Engineer: A serine at the start of a helix, between an aspartate and a valine, marks this site on a carrier domain-containing protein from Hyphomicrobiales. The binder is an antibody Fv, numbered sequentially along each chain.

Target: MSTIRQAVVDILVERGGDPSIDPGEALFTSGRLDSVAAVQIMLVLERDFGIDLAEADFDISRLDTLNDLEQLVSA

Starting design: VH: QVQLVQSGAEVKKPGASVKVSCKGSGYTFTKYFLHWVRQAPGQRLEWIGEIGPGGGYTKYNQKFKGRVTLTVDISASTAYMELSSLRSEDTAVYYCARVKFVRAGIILDIWGQGTLVTVSS VL: DVVMTQSPLSLPVTPGEPASISCRSSQSLLPSLRKNLLNWYLQKPGQSPQLLIYGASNRASGVPDRFSGSGSGTDFTLKISRVEAEDVGVYYCMQSRQLPLTFGQGTKVEIK

Co-folded model of the target and the binder:
């Protein structure tokens, strides 16, 4: 079972990006990940972590860092 | 109600620039990516680029790189697309569209009404 | 870029009869997450595009059940079981697997 960090790293690598990320680094608002990558993370959260983000209320600014994502999966 | 309202039609000469506005209302503007898409007469829809929530991120179709700039005025809930060095083949209807995340990817769920830009000598 | 190819490009139909539109992609739209990243839009005359189908087969809110989507990987189909007058317009497939988003050429559906 991969961690949410590993899932983000895998997405970055698949997209040709730098896999090194600091836990507080902005992912979407900095442009490291685009809208397609955002939906890939949402799908991983559902599939691998059982987290169902409501489509109408999905707020990507709440999930802009590894810290945000790790807090989400640990809750 | 959720909507995107664009600025009016423009007529430009080759070599000029155009700036199209897209005002969002009825939703939290800074929570969504916006995309820009154009459609020349009789042609398919063509993706121009995206601007991220809050305006801190842009990505452009490489076809337009160097000529297109996307910006946001958060306080006015308005996005802008500026296209420079206009050519006659830039004549098209330009759309802004809101990106929504769904379980099967992204969709463009709300579209502006379109802005006709005509480039003629 | 992912190239999207639609057929037919023009589709005159008699009201009440079925219609079928094909869309083919140059790359698989079924990534490792096993969701087909293909949408269908309808652009009615004089209007902006509107979403019909997402994920190849999911109808958007408010879309009548006479519209159905199918297919996987590189080959996709939109069907209208009984065409009505309000269904006229240009239908576009769009891939959302990667940026730039790319659209098919469009299929113009009109009443004959």
């Amino acid at each position: 079972m991969s961690t949410i960090r590993q899932a983000v790293v895998d997405i970055l690598v698949e997209r040709g990006g730098d896999p090194s990320i600091d836990p507080g680094e902005a992912l979407f608002t900095s442009g490291r990940l685009d809208s397609v990558a955002a939906v890939q993370i949402m799908l991983v959260l559902e599939r691998d972590f059982g987290i169902d983000l409501a489509e109408a209320d999905f707020d990507i600014s709440r999930l802009d860092t590894l810290n945000d994502l790790e807090q989400l999966v640990s809750a | 109600q959720v909507q995107l309202v664009q600025s009016g039609a423009e007529v430009k000469k080759p070599g000029a620039s155009v700036k199209v506005s897209c005002k969002g209302s009825g939703y939290t503007f800074t929570k969504y990516f916006l995309h820009w898409v154009r459609q020349a007469p009789g042609q398919r829809l063509e993706w121009i680029g995206e601007i991220g929530p809050g305006g801190g991120y842009t990505k452009y179709n490489q076809k337009f790189k160097g000529r297109v700039t996307l910006t946001v005025d958060i306080s006015a809930s308005t996005a802008y697309m500026e296209l420079s060095s206009l050519r006659s083949e830039d004549t098209a209807v330009y759309y802004c569209a809101r990106v929504k995340f769904v379980r099967a990817g992204i969709i463009l769920d709300i579209w502006g009404q379109g802005t006709l830009v005509t480039v003629s000598s | 870029d992912v190239v999207m190819t639609q057929s037919p490009l023009s589709l005159p139909v008699t009201p009440g009869e079925p219609a079928s539109i094909s869309c083919r992609s140059s790359q698989s739209l079924l990534p490792s997450l096993r969701k087909n990243l293909l949408n269908w839009y309808l652009q009615k005359p004089g209007q902006s595009p509107q979403l019909l189908i997402y994920g190849a087969s999911n109808r958007a809110s408010g879309v009548p059940d006479r519209f159905s989507g199918s297919g996987s990987g590189t080959d996709f189909t939109l069907k209208i079981s009984r065409v009505e007058a309000e269904d006229v317009g240009v239908y576009y497939c769009m891939q959302s697997r990667q940026l730039p988003l790319t659209f098919g050429q469009g299929t113009k559906v009109e009443i004959k």

Analyst: All structures and outcomes here are computed predictions, not laboratory measurements. That serine, target S35, initially touches heavy-chain F33, E50, F101 and I106.

Engineer: Consider heavy-chain E50K+G56V. Does it raise, lower, or preserve binding?

Analyst: Lowers it sharply, by prediction. Heavy-chain E50 hydrogen-bonds to target S35, while heavy-chain G56 grazes target T29. Lysine might seem suited to nearby target D34, yet the variant has no reliable placement. Losing the hydrogen bond or glycine's flexibility could be responsible.

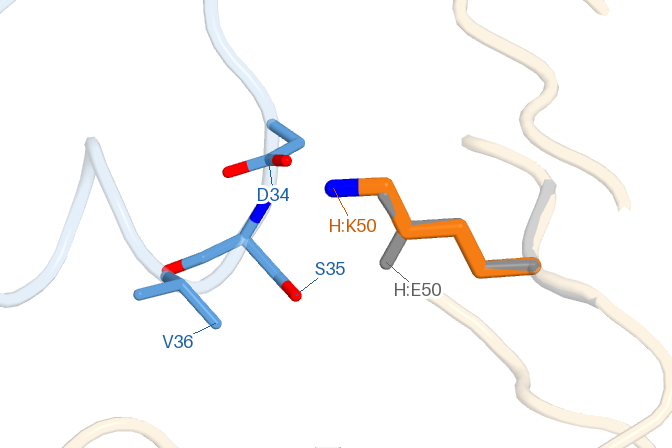
Heavy-chain E50K overlaid on the earlier pose, with the old side chain gray, the new orange, and target D34, S35 and V36 blue. In every panel, a dashed line is a polar contact in that particular model; only those that persist from model to model count as bonds in the text.

Engineer: Indicate whether heavy-chain I106L + light-chain P31T raises, lowers, or preserves binding.

Analyst: Raises it in the predictions, making this the current lead. Leucine covers target S35 and V39 as isoleucine does. The threonine brushes target L43, and light-chain L33 gains target R47. Removing proline may let that loop settle, but neither mutation is isolated.

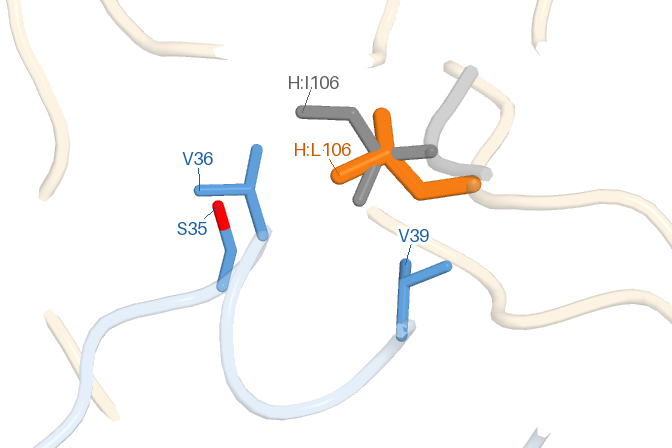
Heavy-chain I106L beside target S35, V36 and V39.

Engineer: With heavy-chain Y32E+E50Y+Y57L+R103H, would the binder hold on more firmly?

Analyst: No, far less firmly, as modelled. No dependable pose emerges. The mutations replace hydrogen-bond partners of target D57 and S35, a ring against target S30, G31 and D34, and an arginine bridging target D52 and E55.

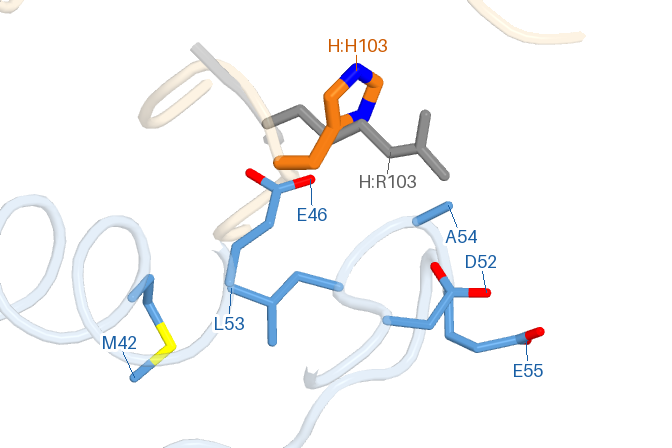
Heavy-chain R103H near target D52, A54 and E55.

Engineer: Judge heavy-chain E50D+Y57M: does binding drop?

Analyst: Yes, predicted binding drops steeply. Aspartate keeps the charge but loses the hydrogen bonds to target S35's side chain and backbone, suggesting that reach matters. Target D34 also loses the tyrosine's packing and its salt bridge with heavy-chain K59.

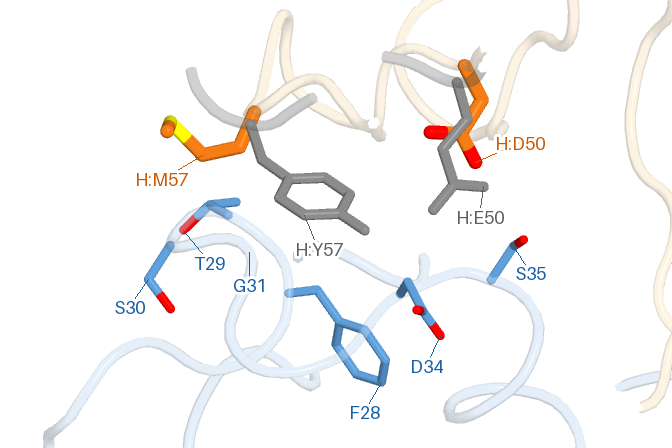
Heavy-chain E50D+Y57M near target S30, G31, D34 and S35.

Engineer: Would heavy-chain K59R+R103L bind weaker than the current lead, or stronger?

Analyst: Weaker, the predictions say. Salt bridges to target D34, D52 and E55 disappear. The new arginine hydrogen-bonds to target G31's backbone and the leucine rests against target E46, apparently a poor exchange on this acidic surface.

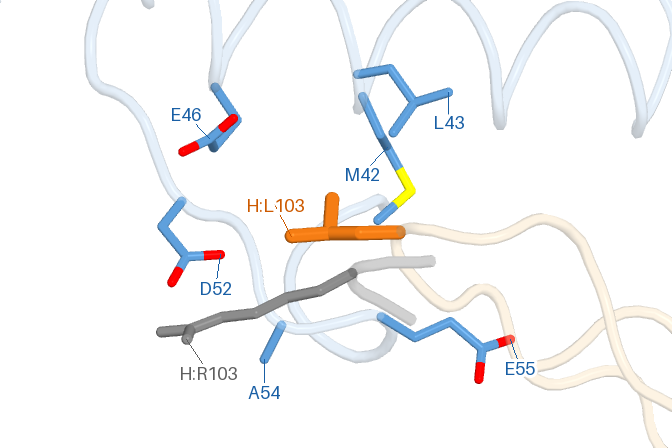
Heavy-chain R103L near target E46, D52 and E55.

Engineer: Consider light-chain L33Y+R97L. What happens to binding?

Analyst: It is predicted to rise, and this becomes the current lead. Tyrosine lies against the same target residues as leucine, L43, V44 and R47, perhaps covering them more fully. Light-chain position 97 only skims the target either way, so the contacts don't settle which mutation helps.

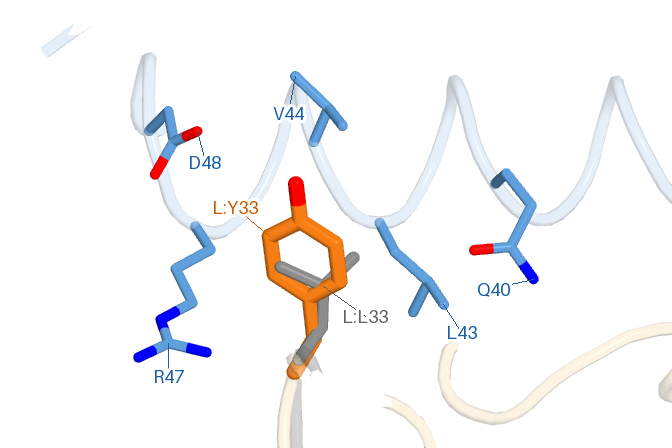
Light-chain L33Y beside target L43, V44 and R47.

Engineer: Indicate how heavy-chain E50K+V102I affects binding.

Analyst: It greatly lowers computed binding, leaving no trustworthy pose. Heavy-chain V102 merely grazes target A54, whereas heavy-chain E50 hydrogen-bonds to target S35. A second setback with this lysine points toward it, though it again has company.

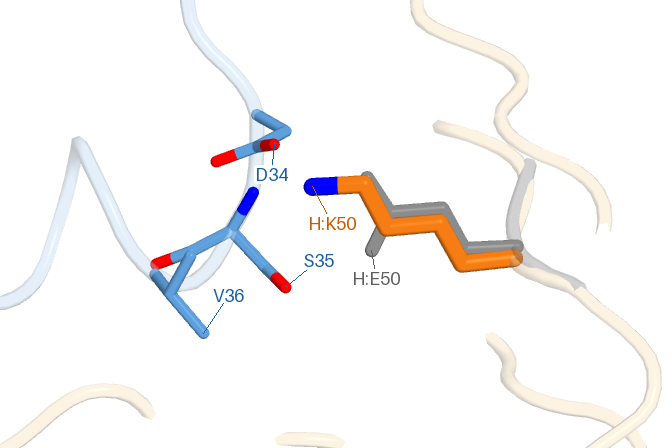
Heavy-chain E50K overlaid on the earlier pose, near target D34, S35 and V36.

Engineer: Would heavy-chain K100S+R103G give a firmer hold?

Analyst: No, the modelled hold is about the same, so the current lead stays. Serine hydrogen-bonds to target D57, where lysine has no lasting contact. Glycine gives up salt bridges to target E46 and D52 but forms a backbone hydrogen bond with target L53. The gains and losses may cancel.

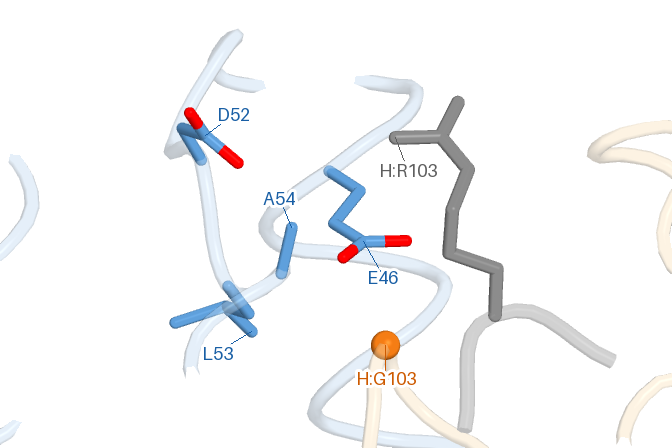
Heavy-chain R103G near target E46, D52 and L53.

Engineer: Judge heavy-chain L106R + light-chain L99T: does binding drop?

Analyst: Yes, a large drop is predicted, with no credible placement. The heavy-chain leucine sits against target S35 and V39, the light-chain one against target D34 and V36. Charged or polar replacements probably suit those valines poorly.

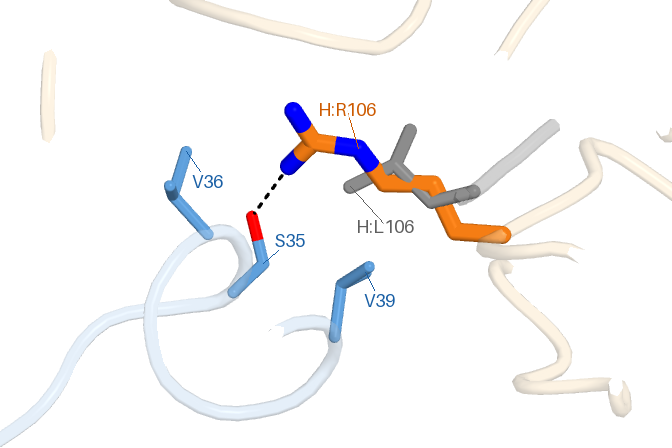
Heavy-chain L106R beside target S35, V36 and V39.

Engineer: Would heavy-chain F33S+L106M + light-chain S96R+L99I bind weaker or stronger?

Analyst: Much weaker, by prediction, and its pose is uncertain. All four original residues touch the target's D34 to V36 stretch, light-chain S96 only lightly. Removing a ring and adding a bulky charge could each spoil that fit.

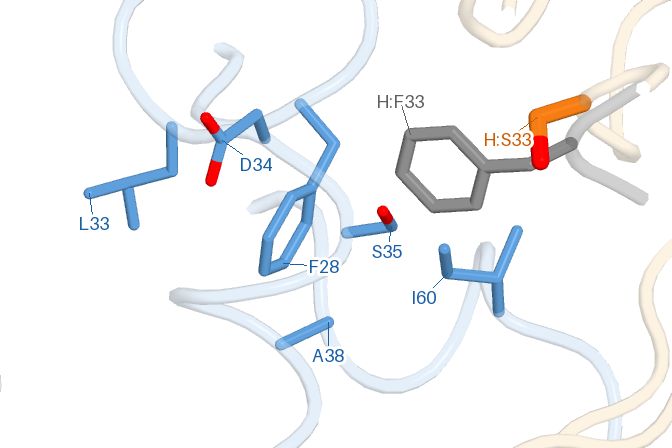
Heavy-chain F33S near target F28, D34 and S35.

Engineer: Consider light-chain Y33N+L99Y. Does binding rise, fall, or hold?

Analyst: Computed binding falls a long way, despite new hydrogen bonds from the tyrosine to target D34, S35 and V36. The asparagine loses target V44, and heavy-chain K59 loses its salt bridge to target D34. Added hydrogen bonds need not repay such losses, since polar groups must shed water to form them.

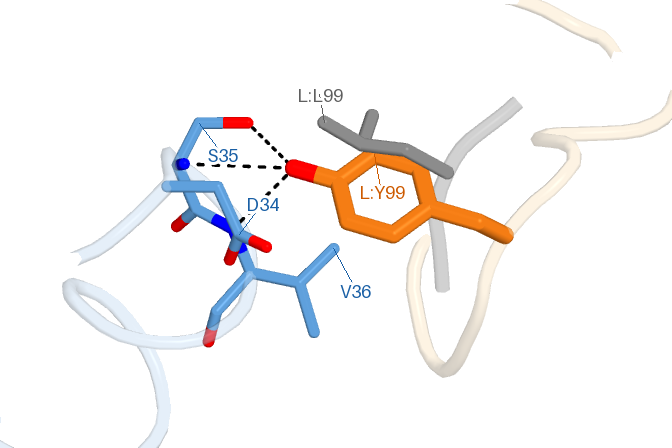
Light-chain L99Y beside target D34, S35 and V36.

Engineer: Indicate whether light-chain S32D+L37I raises, lowers, or preserves binding.

Analyst: Roughly preserves it, as modelled, and the current lead stays. Aspartate only brushes target R47, losing a backbone hydrogen bond without gaining a salt bridge. Isoleucine gives up faint contacts with target V39 and Q40. These contacts seem peripheral.

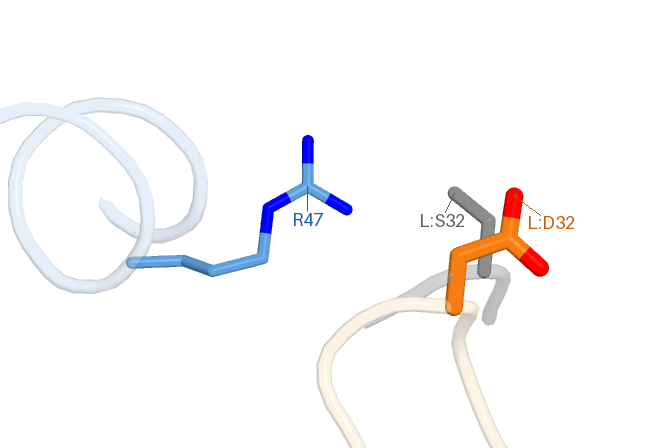
Light-chain S32D beside target R47.

Engineer: With heavy-chain Y57L+F101Y + light-chain Y33F+S96D, would the grip be firmer?

Analyst: No, it is expected to be less firm. Heavy-chain Y101 trades packing against target S35 for a hydrogen bond to its backbone, and heavy-chain L57 loses target D34. Both light-chain positions keep their contacts. A hydroxyl near target V39 and M42, or a charge near target V36, may be costly.

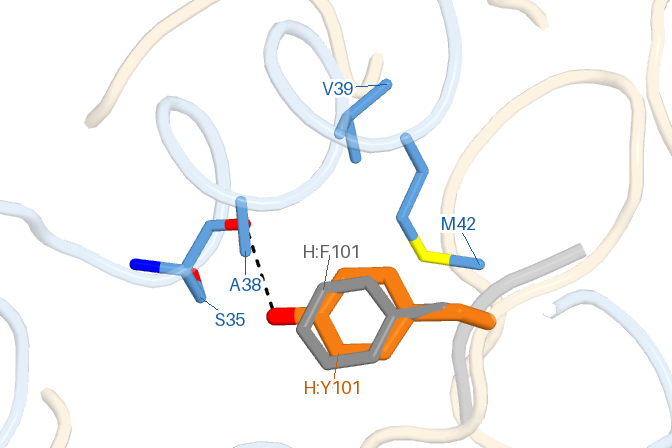
Heavy-chain F101Y among target S35, A38, V39 and M42.

Engineer: Judge heavy-chain K100S+R103G+G105Q + light-chain S96T: does binding drop?

Analyst: No, predicted binding climbs, making this the current lead. The hydrogen bonds to target D57 and L53 reappear, and heavy-chain F101 gains backbone hydrogen bonds with target D57 and F58. The first two mutations are neutral as a pair, so one or both additions probably matter. Their contacts don't explain how: the glutamine has no steady partner, and the threonine only grazes target V36.

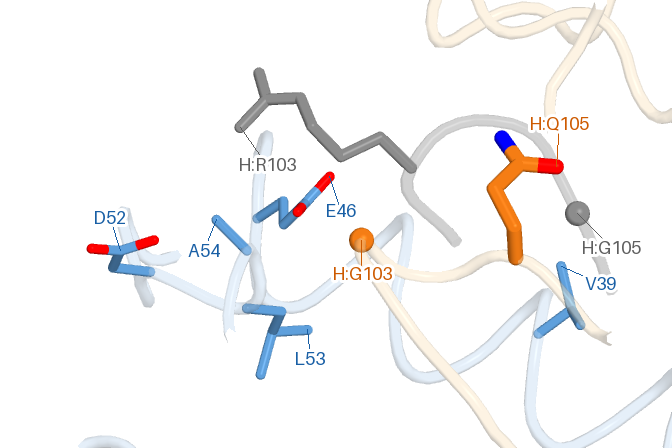
Heavy-chain R103G+G105Q near target V39, E46, D52 and L53.

Engineer: Would heavy-chain Y57T+K59T+A104D + light-chain Y33W bind weaker or stronger?

Analyst: Weaker, in the predictions. Tryptophan keeps the tyrosine's packing partners, but heavy-chain T59 loses the salt bridge to target D34, and heavy-chain D104 brings negative charge beside target E46. Hydrogen bonds to target D57 also vanish. Poorer charge matching is a plausible cause.

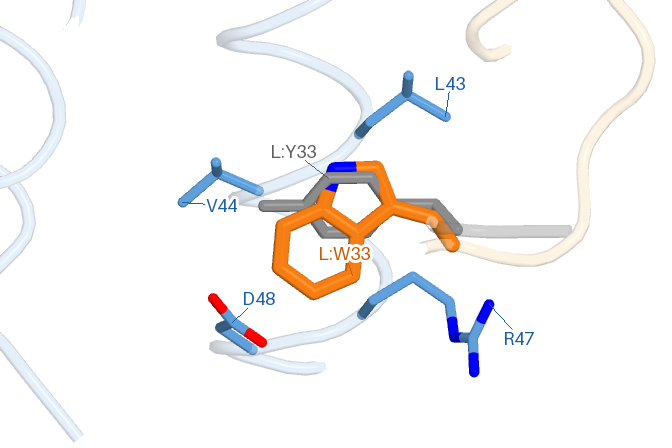
Light-chain Y33W beside target L43, V44 and R47.

Engineer: Consider heavy-chain K31S+G103R+L106I + light-chain Y33I. How does binding respond?

Analyst: Modelled binding falls sharply. Heavy-chain S31 loses the salt bridge to target D59, and light-chain I33 loses target V44. Heavy-chain R103 keeps the backbone bond to target L53 and heavy-chain I106 still packs, so the first two losses are likelier suspects, alongside heavy-chain F101's lost bond to target D57.

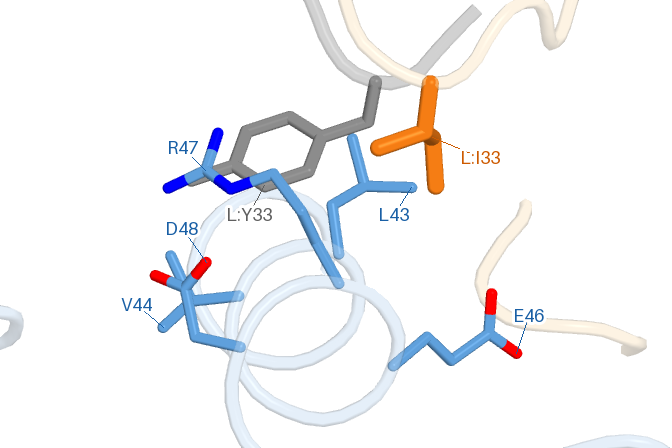
Light-chain Y33I beside target L43, V44 and R47.

Engineer: Indicate what heavy-chain Y32N+Y57T+F101T + light-chain Y33R does to binding.

Analyst: Lowers it greatly, by prediction. The small heavy-chain T101 keeps target V39 and M42 but loses S35, A38, I60 and the backbone bonds. Heavy-chain N32 releases target D57. Light-chain R33 gains a salt bridge to target D48 but leaves L43 and V44, probably sacrificing too much nonpolar contact.

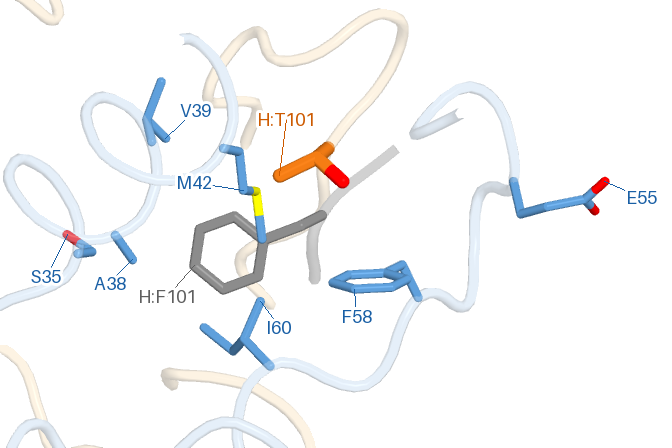
Heavy-chain F101T near target A38, V39, M42 and I60.

Engineer: Which design comes out best overall?

Analyst: The one carrying heavy-chain K100S+R103G+G105Q+I106L and light-chain P31T+L33Y+S96T+R97L. It is predicted to bind far better than the start, with a confidently modelled interface.

Final design: VH: QVQLVQSGAEVKKPGASVKVSCKGSGYTFTKYFLHWVRQAPGQRLEWIGEIGPGGGYTKYNQKFKGRVTLTVDISASTAYMELSSLRSEDTAVYYCARVSFVGAQLILDIWGQGTLVTVSS VL: DVVMTQSPLSLPVTPGEPASISCRSSQSLLTSYRKNLLNWYLQKPGQSPQLLIYGASNRASGVPDRFSGSGSGTDFTLKISRVEAEDVGVYYCMQTLQLPLTFGQGTKVEIK

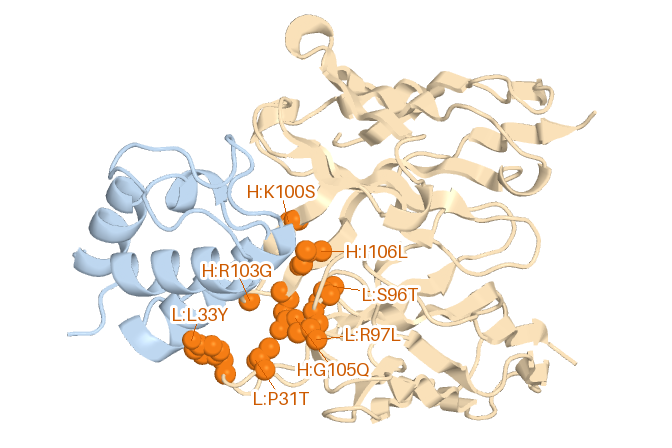
The final complex, with the target pale blue, the binder pale orange, and side chains that differ from the start as orange spheres.

Engineer: What does this target want from a binder?

Analyst: The mutations come in groups, so each preference is an inference. Around target D34, S35 and V36, the predictions favor heavy-chain E50 for hydrogen bonding and heavy-chain K59 for a salt bridge, with nonpolar packing from heavy-chain F33 and L106 and light-chain L99. Along the helix they favor rings: heavy-chain F101 against target A38, V39 and M42, and light-chain Y33 across target L43, V44 and R47. At the acidic loop, they favor heavy-chain K31 opposite target D59, and hydrogen-bond donors, heavy-chain Y32 and S100, facing target D57.

They disfavor shortening or reversing the charge of heavy-chain E50, shrinking those rings, putting charges against target V36 and V39, and placing an acid beside target E46. They also discourage gaining a hydrogen bond at the expense of established packing or the salt bridge to target D34.